Mutating a minibinder against an E. coli prophage tail fiber protein

The target is the prophage tail fiber N-terminal domain-containing protein from Escherichia coli.

Target sequence: MAVKISGVLKDGTGKPVENCTIQLKARRNSATVVVNTVASENPDEAGCYSMEVEYGQYSVILFVEGFPPSHAGTITVYEDSQPGTLNDFLGAMSEDDVRPEALRRFELMVEEAARHAEEAKKNAGEAETSARNAGISASKAEASAANADTSAEDASESARQAAESAASAKQS

Starting binder: SSDDEIKVFVKGGRVFVEFKGVIFQLLSADDGLLLLFPLDVDEDEMKEIARKFKEELEKEAEQ

This is the structural model for those sequences.
Amino acid sequence: MAVKISGVLKDGTGKPVENCTIQLKARRNSATVVVNTVASENPDEAGCYSMEVEYGQYSVILFVEGFPPSHAGTITVYEDSQPGTLNDFLGAMSEDDVRPEALRRFELMVEEAARHAEEAKKNAGEAETSARNAGISASKAEASAANADTSAEDASESARQAAESAASAKQS
Amino acid sequence: SSDDEIKVFVKGGRVFVEFKGVIFQLLSADDGLLLLFPLDVDEDEMKEIARKFKEELEKEAEQ
Repeated sequence: MAVKISGVLKDGTGKPVENCTIQLKARRNSATVVVNTVASENPDEAGCYSMEVEYGQYSVILFVEGFPPSHAGTITVYEDSQPGTLNDFLGAMSEDDVRPEALRRFELMVEEAARHAEEAKKNAGEAETSARNAGISASKAEASAANADTSAEDASESARQAAESAASAKQS
Repeated sequence: SSDDEIKVFVKGGRVFVEFKGVIFQLLSADDGLLLLFPLDVDEDEMKEIARKFKEELEKEAEQ
């Protein structure tokens, strides 16, 4: 017998998280038995996930693209469990567990961090452009130095040729 | 102390929190927060950090 665990998964900025895997690994029922992965779910493009989970105790692992696997906690599904969200089973922090003011302040901290990350991205792009321009300037300086070396070599050779010519004229 | 400070940052489009010497990711799951911990953080430590995180959020809101 199984219960439906379903809901919507979004990142901390409110965008759907579709490129991840929700993995439920059954926990040991005894010291001599290890039950491995029982369920796995990839949210859809709206972040919606749905899985049928048999009674038991599970470790919840998330595989989010571009990041190491993460542990969300442990859930227990009882015979009398009602269908619900992953957070319902995890007993995670809900909006009701924290005063609205505390949650709002935290949301502002997230918004501030997101602004700083965007600003840092813009600054990194500007620094990259400046570095490219400096590289072009360095290449031009190298070319100028090479031209100067060639000119000095040509002048030395011209001086040698002039001296040789002068010596020849004196013999005559 | 600096260990009691909640630090929030964004990396690769994802929201992270540093608190009590641990960095965890935050997702929004319907009507709440989902905290994602590194695999080397055991379950007891995860629960304690989550509890302290909630307490710190409430404490800061009183100001």

All structures here are predicted, and each outcome is a computed assessment of the interface, not a measurement.

The first mutant, V41M/E58K, underperforms the starting design in silico. On the binder's helix, E58 lies against target V98 and R99, making a salt bridge with R99 and a hydrogen bond to its backbone. K58 gives these up and only grazes target D97, while loop residue 41 loses its faint contact with target H71. A positive charge near an arginine is a plausible cost, though the two mutations aren't separated. The starting design stays.

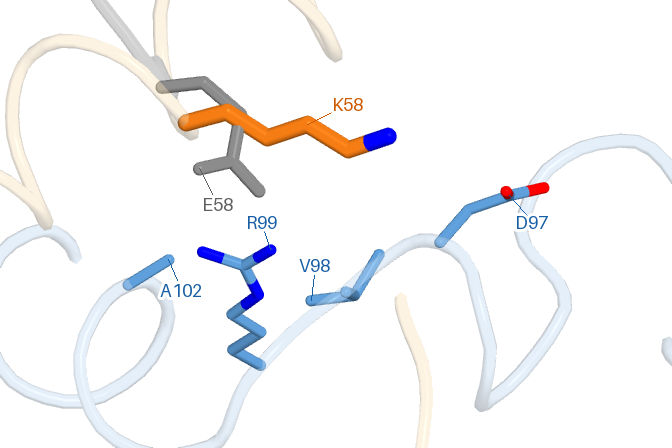
E58K beside target D97, V98, R99 and A102, with the old side chain gray, the new one orange and target residues blue. The close-ups each come from a single predicted structure, whose polar contacts are dashed; the text counts only contacts that most of the models share.

R14H/L26I/A50R outperforms the starting design in silico and becomes the running best. In the helix, A50 hardly reaches target M93, whereas the longer R50 hydrogen-bonds to the backbone of target A72. On strand 2, H14 still rests on target F67 but drops the arginine's salt bridge with target D11, and on strand 3, I26 keeps the contact with target F106. Binder E58 also loses its salt bridge. The new hydrogen bond may outweigh these losses, but the credit belongs to the set.

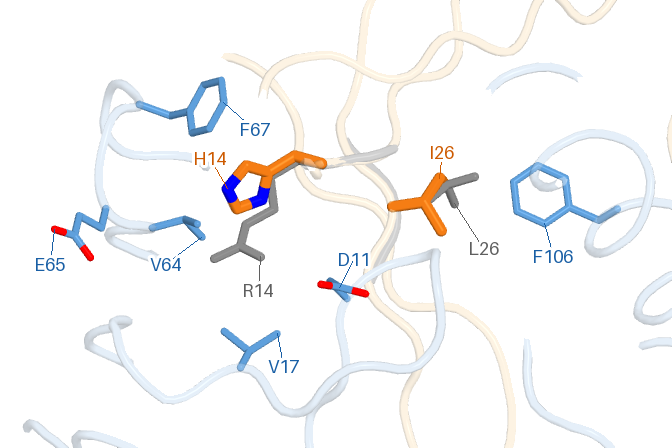
R14H and L26I with target D11, V64, F67 and F106.

Next, L35P/E60L outperforms the running best in silico, so both mutations are carried forward. E60, near the helix's end, only brushes target R105 and M109. L60 lies against R105 and hydrogen-bonds to it through its own backbone, perhaps because leucine suits the nonpolar stem of arginine. On strand 4, P35 touches target M93 less than leucine did, so the contacts show no obvious benefit from the proline.

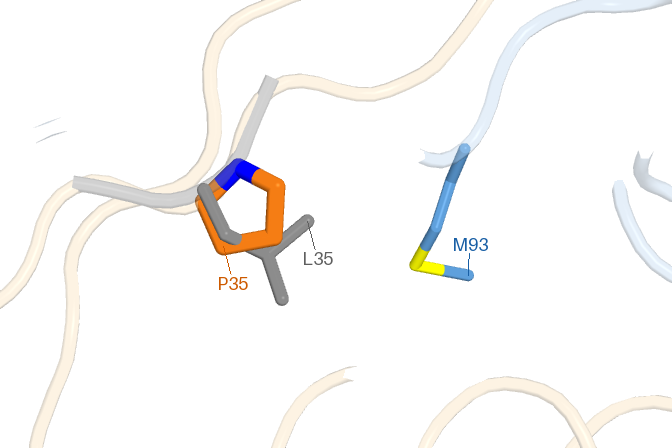
L35P next to target M93.

E58P/E62W underperforms in silico and is dropped. Both helix glutamates engage target R99, E58 by packing and a backbone hydrogen bond, E62 by a salt bridge. P58 merely skims target D97 and A102, and W62 finds no lasting partner. Proline may also distort the helix, which would fit binder F53 losing contact with target F106.

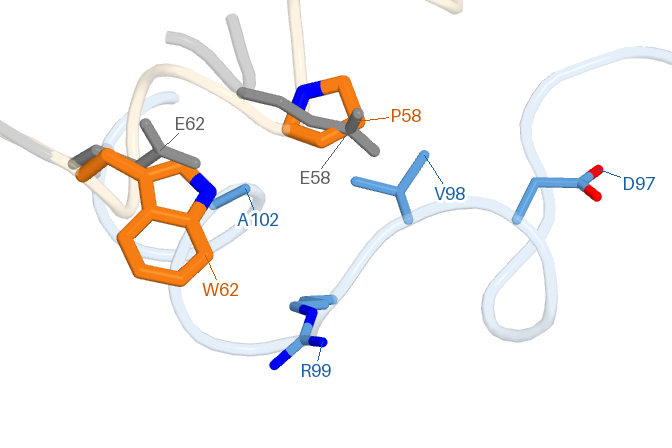
E58P and E62W with target D97, V98, R99 and A102.

With L27A/K54I, the design underperforms the running best in silico. L27 on strand 3 sits loosely by target K10, D11, G12, V17 and L62, and alanine no longer reaches the last two. In the helix, I54 keeps target V98 but loses the lysine's contact with target M93 and its hydrogen bond to the target D97 backbone. Retreating from a hydrophobic patch at position 27 could be the cost, but this pair can't establish that.

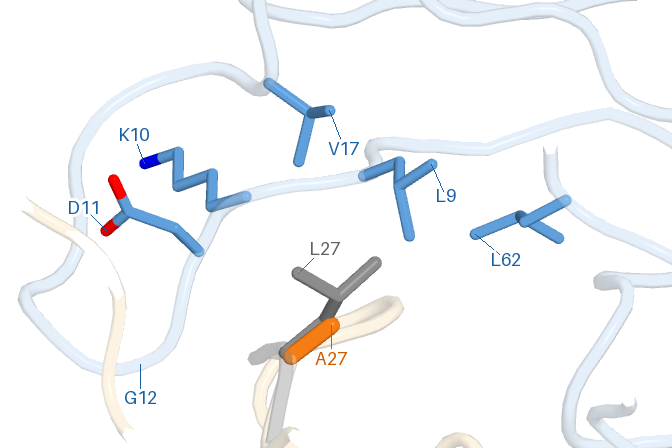
L27A among target L9, K10, D11, G12, V17 and L62.

L33S/P35E underperforms by a wide margin in silico. The binder can't be placed reliably, so there are no new contacts to read. In the running best, L33 on strand 4 nestles among target M93, L103 and F106, and its backbone hydrogen-bonds to target N87 and M93. Putting two polar side chains by this oily surface probably undermines it, with the share of each unknown.

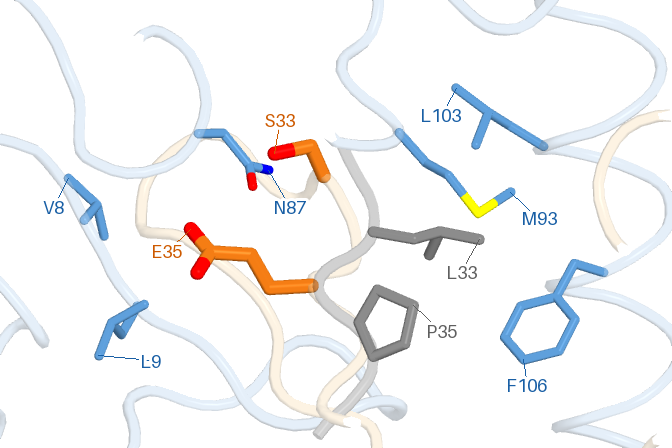
L33S and P35E laid onto the earlier design's pose, near target N87, M93, L103 and F106.

At the end of the helix, L60K/A61L underperforms in silico. K60 still lies along target R105, but it loses the backbone hydrogen bond and brings two positive charges together. L61 touches target E101 and A102 just as alanine does, so its bulk adds no partner. Repulsion is a reasonable suspect, although crowding at 61 is also possible.

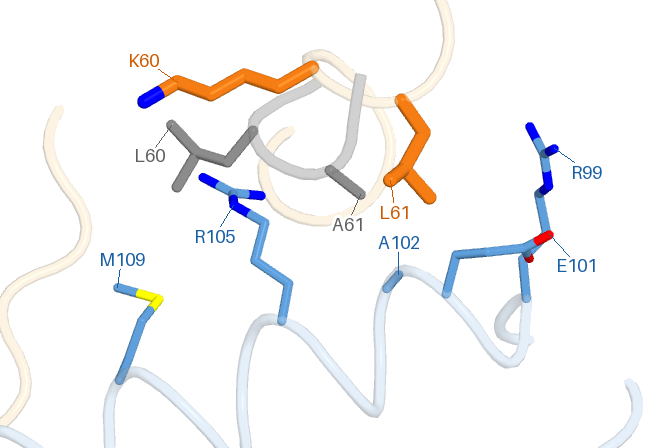
L60K and A61L with target E101, A102, R105 and M109.

I26T/A29L, both on strand 3, roughly matches the running best in silico and isn't kept. L29 reaches target L9, Y49, L86 and N87, where alanine offers just a backbone hydrogen bond to N87. Meanwhile, the smaller, more polar T26 loosens from target F106 and loses the backbone pairing with target G12. A gain and a loss may be cancelling.

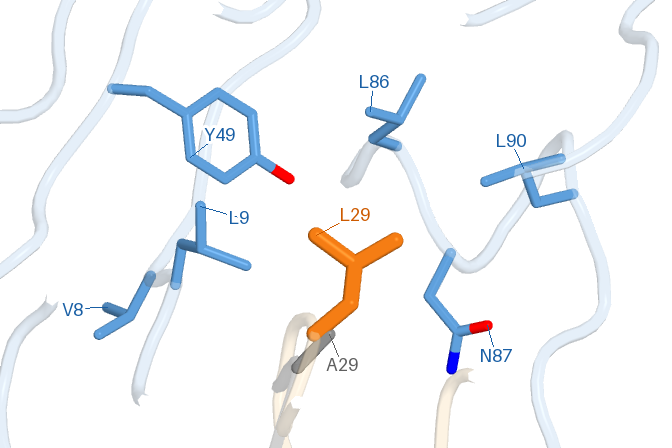
A29L among target L9, Y49, L86, N87 and L90.

L36A/L39E/K54I comes out about level in silico, leaving the running best in place. A36 on strand 4 largely withdraws from target L62, S70 and A72, and loop residue E39 keeps only a trace of the leucine's contact with target P69, S70 and H71. I54 rests on target D96 and V98 without the lysine's hydrogen bond. New packing of binder H14 on target V64 and binder L34 on target L90 may compensate, or the lost contacts may matter little.

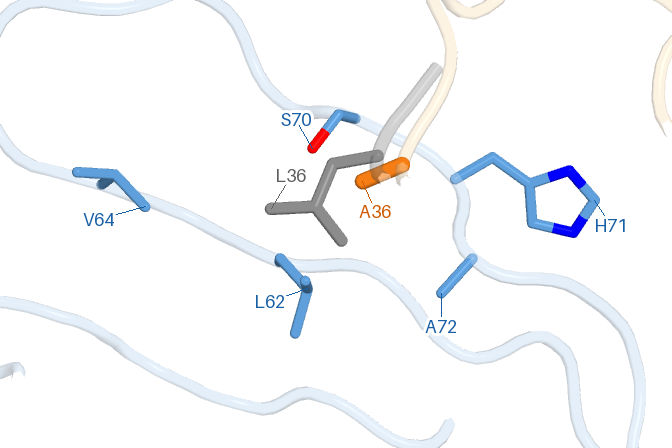
L36A with target L62, V64, S70, H71 and A72.

V17A/E43R heavily underperforms in silico. Helix residue E43 forms a salt bridge with target R27 and a hydrogen bond to target T74. R43 loses both and sets a positive charge beside R27. On strand 2, A17 still touches target F106, but nearby binder I6 and V10 lose target M109 and A114, respectively. Both the charge reversal and a less well filled sheet surface could contribute.

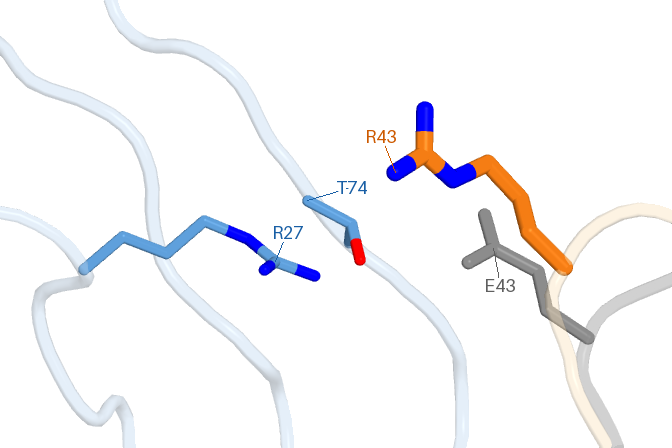
E43R beside target R27 and T74.

The double tryptophan mutant F53W/L57W also underperforms by a long way in silico. Both helix positions keep their partners, target M93 and F106 for 53 and F106 for 57, and W57 adds target M93 and A102. Elsewhere, binder I6, V8 and K54 come off target M109, A113 and V98, respectively. The larger rings may be wedging the surrounding interface apart.

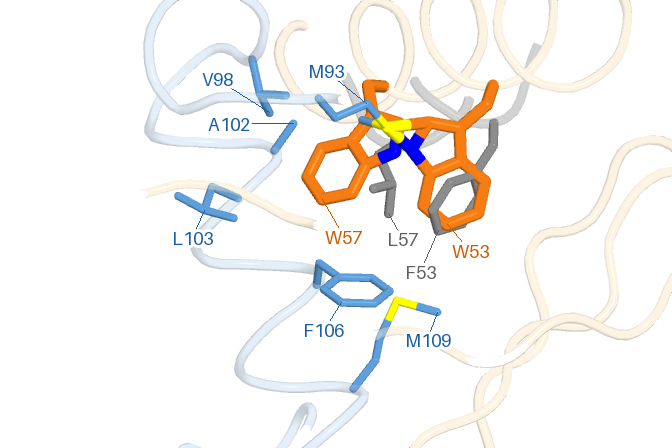
F53W and L57W with target M93, A102, L103 and F106.

S28I/E58S/E62D makes little difference in silico and is left behind. On strand 3, I28 preserves the backbone pairing with target K10 and adds contact with target G12. The shorter S58 and D62 largely let go of target R99, salt bridge included. Unless I28 is compensating, R99 looks dispensable, which suggests that the earlier K58 and P58 mutants suffer from more than its loss.

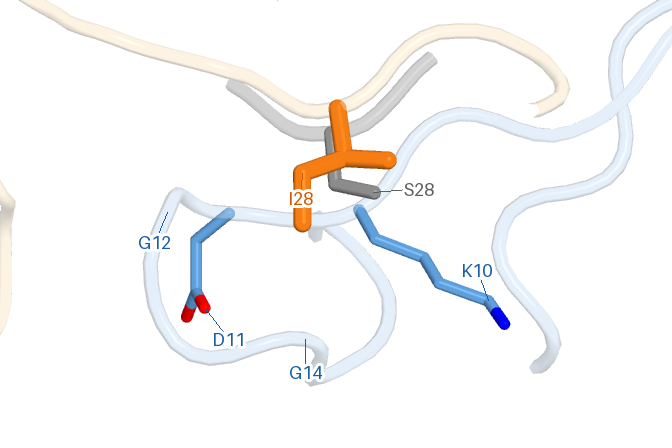
S28I alongside target K10, D11, G12 and G14.

In silico, L33S/K54T severely underperforms the running best. S33 retains the backbone hydrogen bonds to target N87 and M93 but none of the leucine's packing against target M93, L103 and F106. T54 scarcely reaches target M93, D97 and V98. Neither L33S mutant isolates the serine, but two large drops suggest that backbone bonds can't stand in for a hydrophobic side chain here.

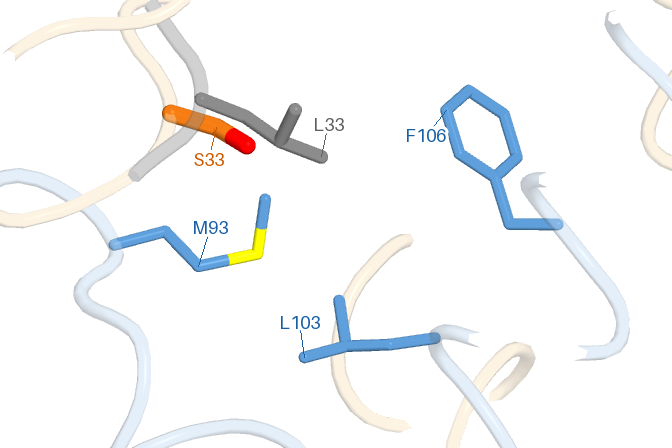
L33S facing target M93, L103 and F106.

D31E/F53I/E58N underperforms in silico. I53 holds target M93 but loses the phenylalanine's contact with target F106. Loop residue E31 only grazes target E95, which the aspartate lies against despite their like charges. N58 stays on target R99 and hydrogen-bonds to the target backbone at D97 and R99. The missing aromatic contact is a plausible cause, though not an isolated one.

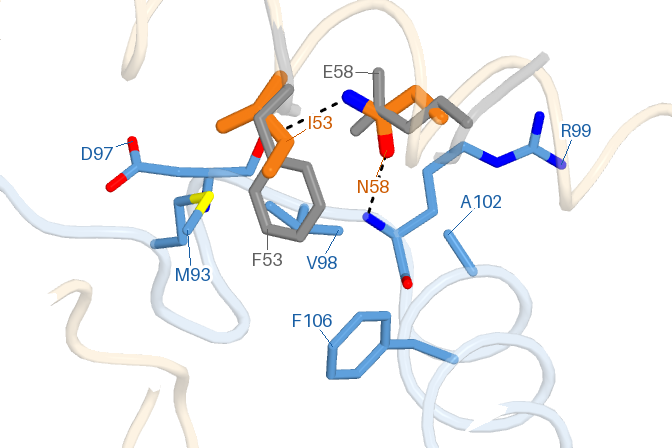
F53I and E58N with target M93, D97, R99 and F106.

L27F/D31Y greatly underperforms in silico. It replaces the loosely engaged L27 on strand 3 and the loop aspartate beside target E95 with aromatic rings. The prediction gives no trustworthy arrangement of the complex, so contacts can't say whether one ring or the combination is responsible.

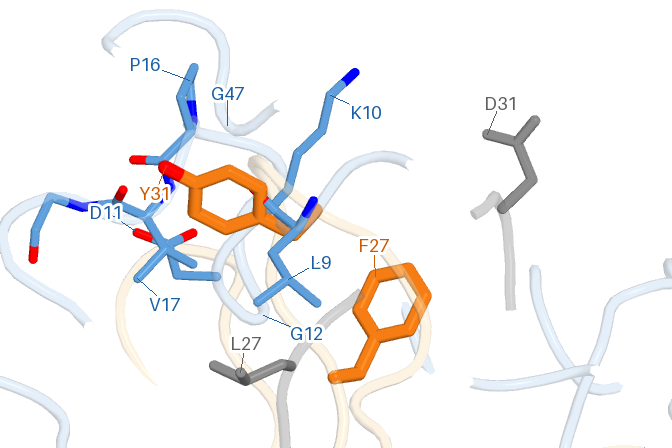
L27F and D31Y laid onto the earlier design's pose, near target L9, K10, D11, V17 and E18.

V15I/S28A/L33I underperforms the running best in silico. Packing at these sites hardly changes: I15 on strand 2 still meets target G12 and V110, A28 still pairs with target K10, and I33 keeps target M93, L103 and F106. Backbone hydrogen bonds do disappear, from binder 33 to target N87 and from binder I26 to target G12. Altered side-chain shapes may nudge the strands, but the contacts give no clear explanation.

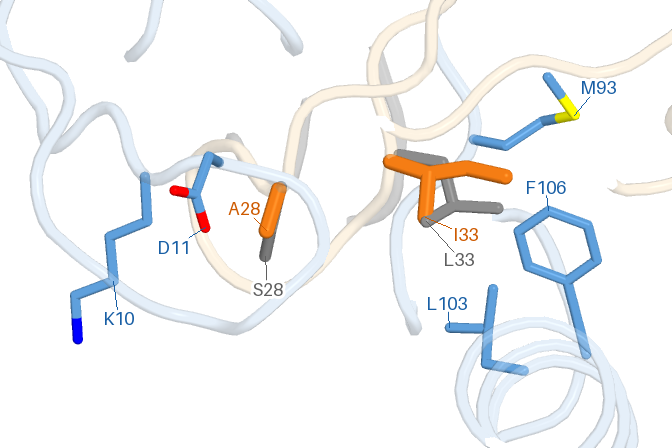
L33I and S28A with target K10, D11, M93, L103 and F106.

L36A/L39E, this time with K54 intact, performs on a par with the running best in silico and isn't adopted. A36 again pulls back from target L62, S70 and A72, while E39 lies against target P69 and H71. The similar result with and without K54I suggests that neither leucine is essential and that I54 is tolerated. That points toward the alanine as the liability in L27A/K54I.

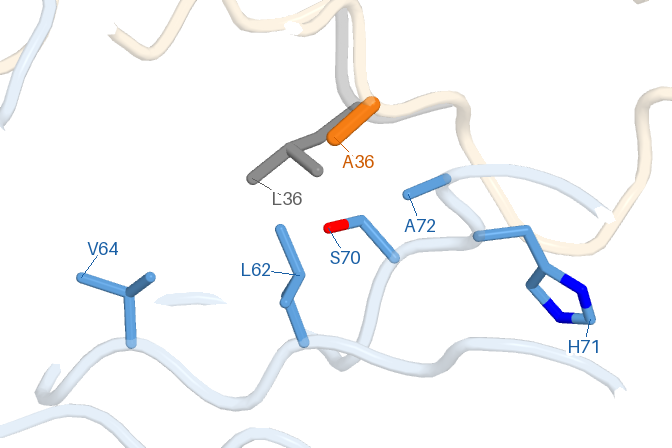
L36A near target L62, V64, S70, H71 and A72.

V10M/L27F outperforms in silico and takes over as the running best. Where L27 makes only glancing contact, F27 settles against target L9, K10, D11, V17, L62 and V64, and neighboring binder S28 gains a backbone pairing with target D11. On strand 1, M10 covers target A113, A114 and A117, as valine does. Filling the largely hydrophobic patch at 27 seems the likelier benefit, although M10 may help. Since F27 fits here, suspicion in L27F/D31Y shifts to the tyrosine or that pairing.

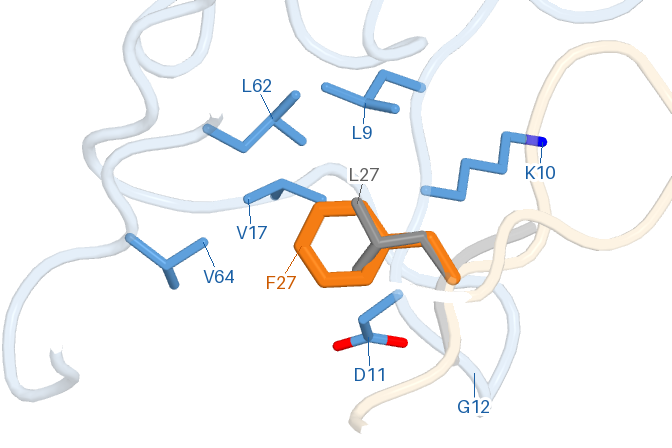
L27F among target L9, K10, D11, V17, L62 and V64.

L36A/K54I is about even with the new running best in silico and isn't carried forward. A36 loosens from target L62 and A72, while binder L34 picks up A72. I54 trades the hydrogen bond to the target D97 backbone for contact with target M93, and keeps target V98. Binder F27 and S28 shed some contacts around target K10 and D11 without evident cost. Both mutated positions again look tolerant.

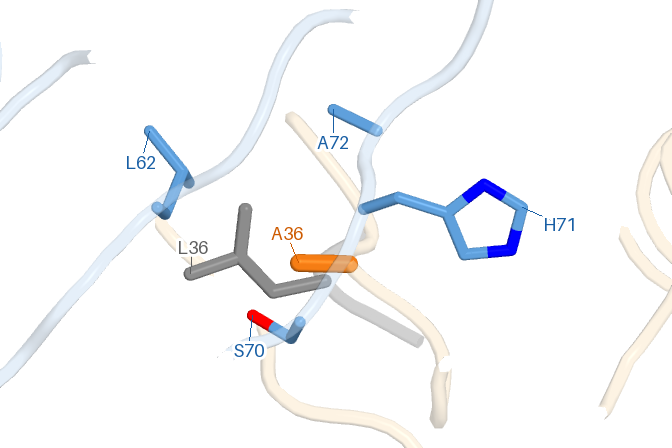
L36A beside target L62, S70, H71 and A72.

The best design overall carries V10M/R14H/L26I/L27F/L35P/A50R/E60L. It far outperforms the starting design in silico, and its interface is predicted with confidence.

Final binder: SSDDEIKVFMKGGHVFVEFKGVIFQIFSADDGLLPLFPLDVDEDEMKEIRRKFKEELEKLAEQ

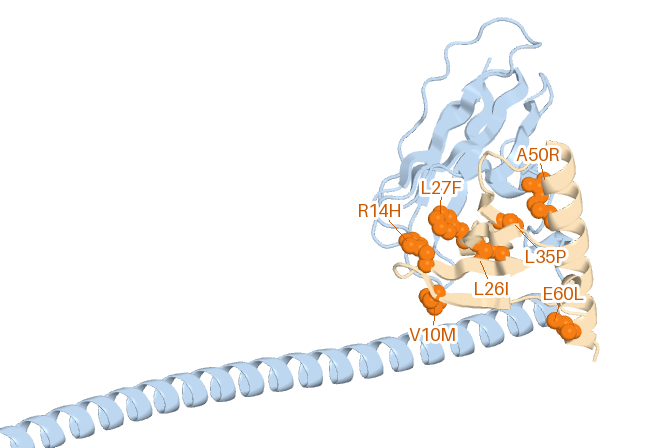
The whole final complex, with the target pale blue, the binder pale orange and side chains that differ from the start as orange spheres.

For this target, the predictions favor well-fitted hydrophobic side chains on two patches. Around target M93, L103 and F106, that means leucine at binder 33 and phenylalanine at 53, supported by V17, I26 and L57. Around target L9, V17, L62 and V64, it means phenylalanine at binder 27. Nonpolar binder I6, V8 and M10 extend the interface along the target helix from M109 to A117, while binder 26, 28 and 30 pair backbone to backbone with the target stretch from V8 to G12.

Among the polar partners, the predictions favor an acid at binder 43 facing target R27, arginine at 50 reaching the target A72 backbone, and leucine at 60 along target R105. Binder 36, 39 and 54 accept alanine, glutamate and isoleucine, respectively, with little computed change.

Because the mutations come in groups, what to avoid is partly inference. The predictions disfavor designs with a polar residue at binder 33, paired tryptophans at 53 and 57, alanine at 27, tyrosine at 31 or proline at 58, and those that put a positive charge at 43, 58 or 60, where the target presents arginines.